# Fitting a nanobody to a cupin domain

A tyrosine on a loop of the target sits at the heart of this site, where the starting nanobody meets it with both CDR1 and CDR3. The target is a cupin type-2 domain-containing protein from Bacillota. All structures and outcomes here are computed, not measured: each effect reflects how a structure prediction scores the interface.

Target sequence: MAASVVGKLNAQYAKFFIGDSYLEPLSKKVGLANVTFKPGTRNNWHIHHAKENGGQLLICIGGQGIYKEWGKPAILLKKGMVIEIPANVKHYHGATKDSYFAHLAMEIPGTEPSNEWLEEVNDEAYLKDNEEILKEE

Starting nanobody: EVQLVESGGGLVQPGGSLRLSCAASGYISRFNMVGWYRQAPGKGREFVAAITSGGIANYADSVKGRFTISRDNSKNTVYLQMNSLRAEDTAVYYCAAQKYQYGAFGYWGQGTQVTVSS

Here is the predicted structure of the unmutated complex.
Amino acid sequence: MAASVVGKLNAQYAKFFIGDSYLEPLSKKVGLANVTFKPGTRNNWHIHHAKENGGQLLICIGGQGIYKEWGKPAILLKKGMVIEIPANVKHYHGATKDSYFAHLAMEIPGTEPSNEWLEEVNDEAYLKDNEEILKEE
Amino acid sequence: EVQLVESGGGLVQPGGSLRLSCAASGYISRFNMVGWYRQAPGKGREFVAAITSGGIANYADSVKGRFTISRDNSKNTVYLQMNSLRAEDTAVYYCAAQKYQYGAFGYWGQGTQVTVSS
Repeated sequence: MAASVVGKLNAQYAKFFIGDSYLEPLSKKVGLANVTFKPGTRNNWHIHHAKENGGQLLICIGGQGIYKEWGKPAILLKKGMVIEIPANVKHYHGATKDSYFAHLAMEIPGTEPSNEWLEEVNDEAYLKDNEEILKEE
Repeated sequence: EVQLVESGGGLVQPGGSLRLSCAASGYISRFNMVGWYRQAPGKGREFVAAITSGGIANYADSVKGRFTISRDNSKNTVYLQMNSLRAEDTAVYYCAAQKYQYGAFGYWGQGTQVTVSS
């Protein structure tokens, strides 16, 4: 099945994002979805909790994105990259300020998993992260 | 195996209120999100509202300010308070649950009819 991958406006998660994103679930059996971000759009800081294993796999399929773990440098994301987001780590991701970004998201199986959404990534921090990843490219 | 059972639907005048309930046979806290979709005759199902296990709600634009979703973990139940009802809110309302973040809503109730008519 060739998905029309952009999907619908992400109303179910709108409170956890700054900007518009689009969501297309890809399976009824696995936690797999396509998520598309308009330029400047990013999610809040959040944590994928698990007692064992867990986390989230991102498979980048288009545009340019940003991934940041709290307290570490931001990383530029491009098509073809795969990011394994560790469980229990505060992080955010989204599009860079001037590009859309699209990725597949897949839950990594774990024990006692849960998701905790935290504060917004304010514009100042977000723009600083953008500057850093584009400078180091 | 988890089952979701809706109740509280009915006939109501425009401007009126109804409260829908969704009782789960298993713990609702095991789901990433539980919420409500609706389907009017001849139309596809549309998102109405959902609430995370942490209690944060999201709403479709068409119902913001009029509908409130809430949960009561002690009763293993999710509620949809519908105020200021309009004719266009007429639909079958389905409780639905999503196990995985961003995943499909894979668990569905049988639906309860809401009819708004003068």

That tyrosine is target Y13. Numbering runs sequentially along each chain, without an antibody scheme. Each trial mutates the best binder so far, called the parent sequence, and is compared with it.

## CDR2 and CDR3 across the site

What does I56T/F105G do, given that binder I56 in CDR2 rests on target K15 and F16, while F105 in CDR3 only grazes target Q12?

The pair is superior by the score and becomes the parent sequence. T56 keeps the contact with F16, and G105 forms a backbone-to-backbone hydrogen bond with target S27. Binder N58, Y100 and Q101 gain hydrogen bonds too, though a few other contacts go. Glycine's flexibility may let CDR3 settle closer, but neither mutation is tested alone.

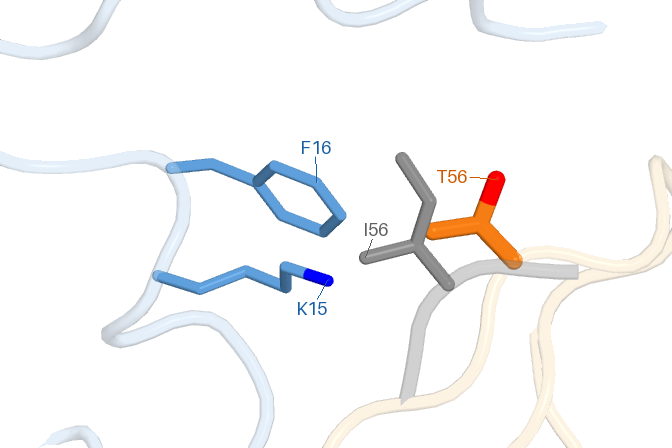
I56T beside target K15 and F16, with the old side chain gray, the new one orange and target residues blue. These views use one predicted model apiece and draw its polar contacts as dashes; the text goes by what most predictions agree on, which may be fewer bonds.

How does Q101V/A104N fare in CDR3, where Q101 touches target Y13 and hydrogen-bonds to target Q56, and A104 lies against target G31?

By the score it is far inferior, and it is dropped. The model cannot place the binder reliably, so there are no contacts to explain the loss.

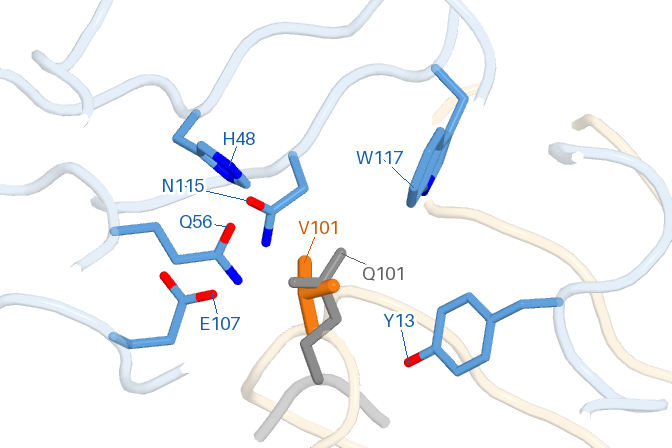
Q101V near target Y13, Q56 and N115.

Binder N58 hydrogen-bonds to the target backbone at A11 and Q12, and binder Y102 nestles among target Y13, F17, L23, V35 and A105. What follows from N58G/Y102N?

The result is inferior, so the parent sequence stands. G58 makes no lasting contact, while N102 bonds to the target backbone at G31 and A105. Those polar bonds probably cannot replace a ring in a largely hydrophobic pocket, although losing N58 may also matter.

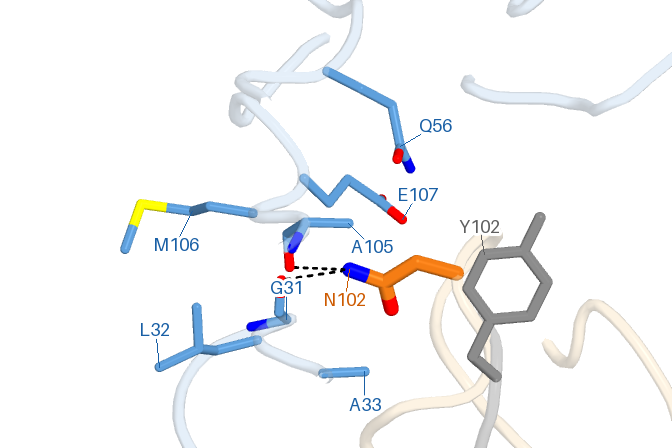
Y102N with target G31, A105 and their neighbors.

What about N58S alone, at a position that also leans on target K15?

The score is essentially unchanged, and N58 stays. Serine keeps the K15 contact and the bond to the Q12 backbone, which suggests that the lost bond to A11 adds little.

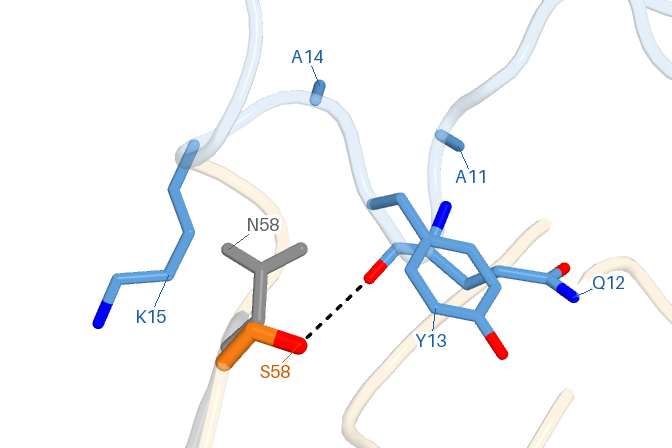
N58S along the target loop from A11 to K15.

## Around target Q12 and Y13

In CDR1, M33 lies on target Q12 and Y13, while G103 in CDR3 just brushes target Q12 and P25. What happens with M33D/G103F?

This variant is far inferior by the score and is discarded. No dependable binding arrangement is predicted. A charge against Y13 or a rigid ring at binder position 103 could be responsible, but both are guesses.

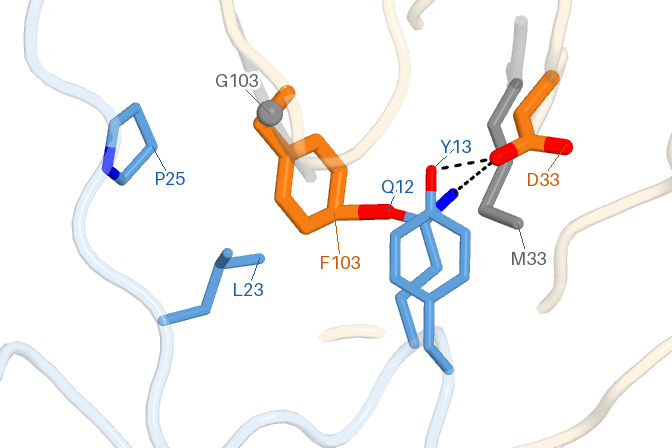
M33D/G103F with target Q12, Y13, L23 and P25.

What does Q101L bring, replacing the glutamine that touches target Y13 and bonds to target Q56?

It proves superior and is carried forward. L101 rests against target Y13 and N115, and binder N32 regains a hydrogen bond to N115, while binder Q98 and Y100 each give up a bond. Nonpolar packing beside the tyrosine ring seems to suit this spot better than glutamine's polar tip.

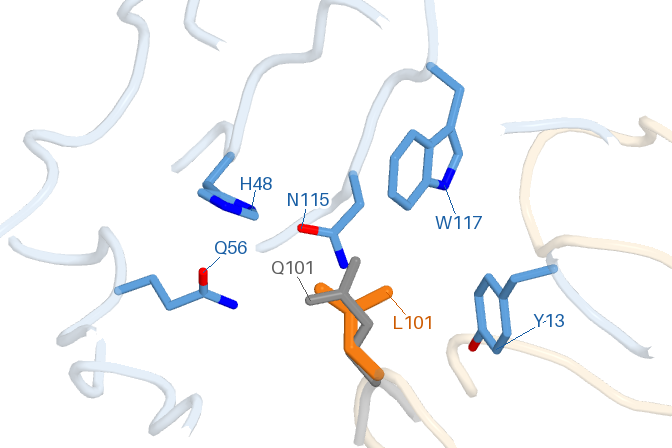
Q101L among target Y13, Q56, N115 and W117.

N32 in CDR1 now hydrogen-bonds to target Y13 and N115. How does N32Y compare?

The score rates it inferior, and asparagine remains. Y32 bonds to target E107 and lies against target S114 and N115, but loses the link to Y13. The short amide probably fits between Y13 and N115 in a way the long ring cannot.

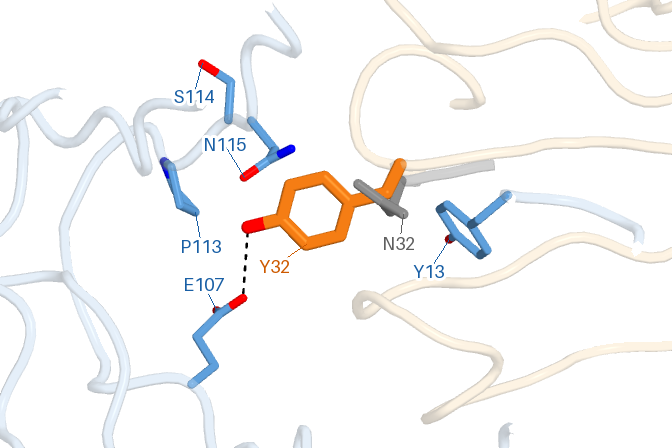
N32Y near target Y13, E107, S114 and N115.

What is the effect of Q98E, at a CDR3 residue that hydrogen-bonds to target Q12?

It comes out about level with the parent sequence and is not adopted. E98 touches and bonds to target Y13 instead, apparently an even trade.

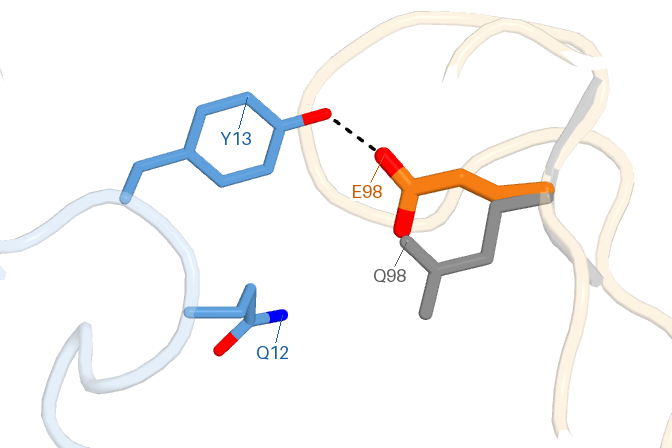
Q98E beside target Q12 and Y13.

How does N58S behave with L101 in place, while N58 still bonds to the target backbone at A11 and Q12?

Again the score hardly moves, and N58 is retained. Serine holds on to the Q12 backbone and target K15 as before, so either small polar residue appears adequate.

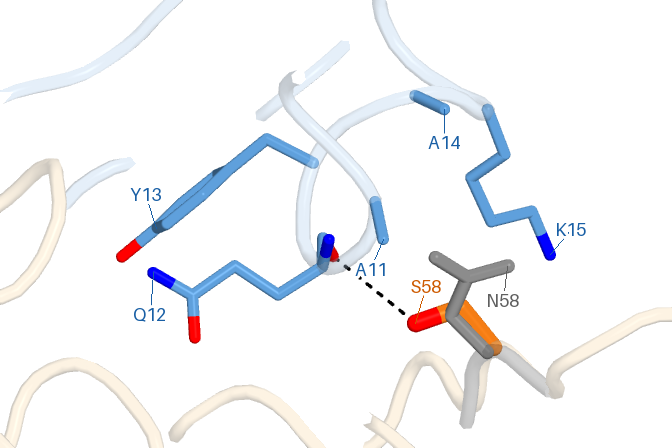
N58S in the newer parent sequence, with target A11, Q12 and K15.

## CDR3 and the target stretch from L23 to L32

What comes of G103S/A104E, when binder G103 skims target Q12, Y13 and P25, and binder A104 sits on target G31?

The pair is inferior by a wide margin and is set aside. Both new side chains make only glancing contact, binder G105 loses its bond to target S27, and binder Y102 loses a contact with target W117. A long, charged glutamate may not fit where alanine did, displacing the loop, though serine could contribute.

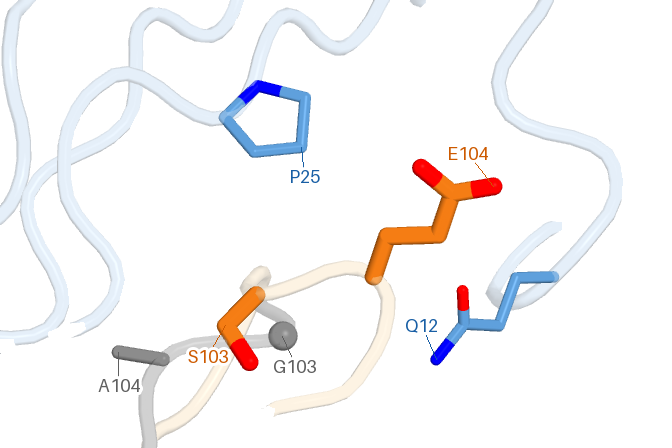
G103S/A104E near target Q12 and P25, with the old binder overlaid on the new pose.

Binder Q98 bonds to target Q12, and binder Y100 covers target V30, G31 and E107. Where does Q98M/Y100L lead?

It leads to a far inferior score, leaving the parent sequence as it is. M98 finds no stable partner, L100 scarcely reaches E107, and binder N32 loses its hydrogen bonds to the target. The broad tyrosine ring may brace the surrounding interface, but its loss cannot be separated from that of Q98.

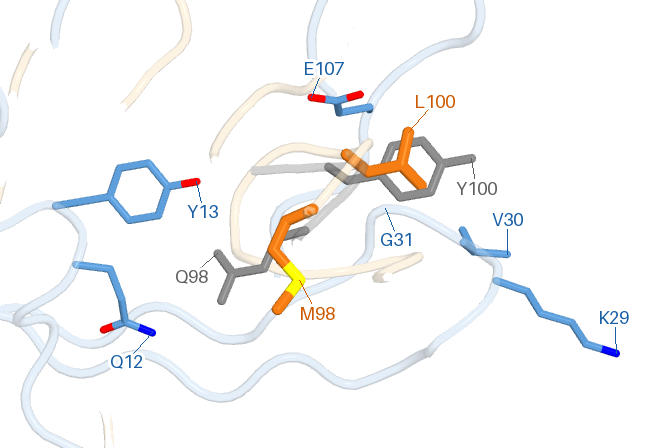
Q98M/Y100L with target Q12, V30, G31 and E107.

What about G103L/G106R, replacing CDR3 glycines that lightly touch the target, the first at Q12, Y13 and P25 and the second at K28?

This design is superior by the score and takes over as the parent sequence. L103 fits against target Q12, Y13, L23 and P25, while R106 stays at the fringe. Binder Y100 recovers a bond to the backbone of target K29, and binder N32 and L101 let go of target N115. Leucine filling a partly hydrophobic gap is the likelier explanation, although the trial does not isolate it.

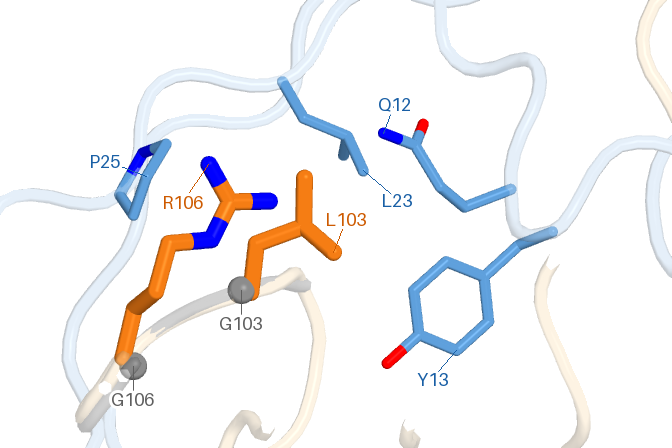
G103L/G106R with target Q12, Y13, L23 and P25.

With Y102 in the pocket lined by target F17, L23 and V35, and L103 against target Y13 and P25, what does Y102F/L103Y do?

It is far inferior and is not kept. The prediction yields no trustworthy complex, so the cause is uncertain: the missing hydroxyl at position 102, a bulky ring at 103, or both.

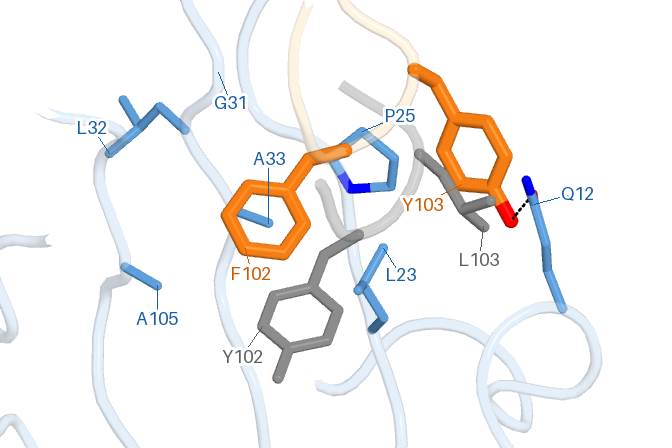
Y102F/L103Y near target L23, P25, A33 and A105.

How does Y100I/A104R turn out, when Y100 bonds to the backbone of target K29 and spans target V30, G31 and E107, and A104 also meets G31?

The score is again far inferior, and the parent sequence holds. No reliable placement emerges to explain it. The result fits a need for the ring at position 100, for a small residue at 104, or for both.

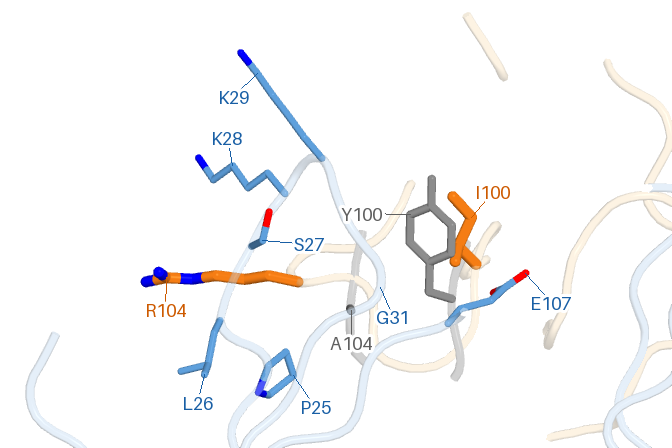
Y100I/A104R near target S27, K29, G31 and E107.

And L101Y/A104T, where binder L101 touches target Y13 and binder A104 touches target G31?

By the score this pair is far inferior, so it is left behind. Yet Y101 reaches target Y13, H48, N115 and W117 and bonds through its backbone to target E107, while T104 meets target P25, G31 and L32. Binder M33 and N58 lose their packing against target Q12, hinting at a shifted fit, but the contacts do not account for so large a drop.

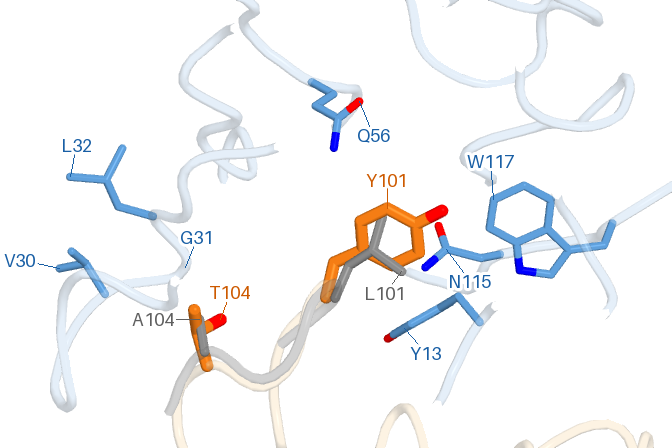
L101Y/A104T with target Y13, G31, L32, N115 and W117.

## The whole interface

The best design carries I56T/Q101L/G103L/F105G/G106R. It is far superior to the start by the score, and its interface is predicted with confidence.

Final nanobody: EVQLVESGGGLVQPGGSLRLSCAASGYISRFNMVGWYRQAPGKGREFVAAITSGGTANYADSVKGRFTISRDNSKNTVYLQMNSLRAEDTAVYYCAAQKYLYLAGRYWGQGTQVTVSS

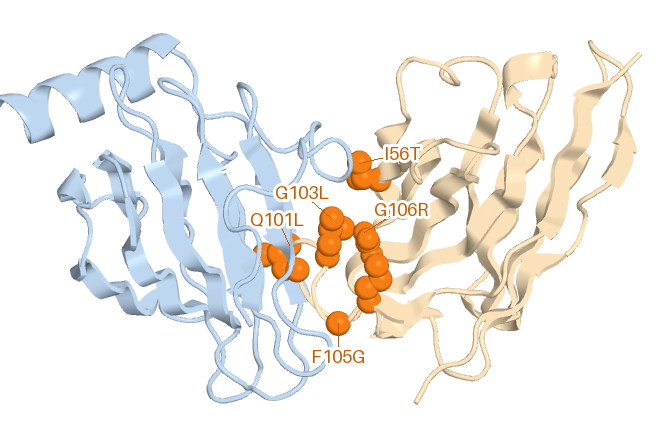
The final complex, with the target pale blue, the binder pale orange and the side chains that differ from the start as orange spheres.

What does this target want from a binder?

The predictions favor surrounding target Y13, with a hydrogen bond from binder N32 and nonpolar contact from M33, L101 and L103. CDR3 carries most of the interface: Y102 fills the hydrophobic pocket, Y100 lies across target V30, G31 and E107, and the small A104 and G105 bring the loop close to target G31 and S27. In CDR2, T52 and T56 meet target F16, and position 58 accepts asparagine or serine for bonding to the target backbone. Position 98 tolerates glutamine or glutamate.

The predictions disfavor tyrosine at binder position 32. They also disfavor every design that replaces Y100 or Y102, enlarges A104, puts an aromatic ring at 103 or puts aspartate at 33, though these warnings all come from paired mutations. Additional contacts alone do not ensure a better predicted fit.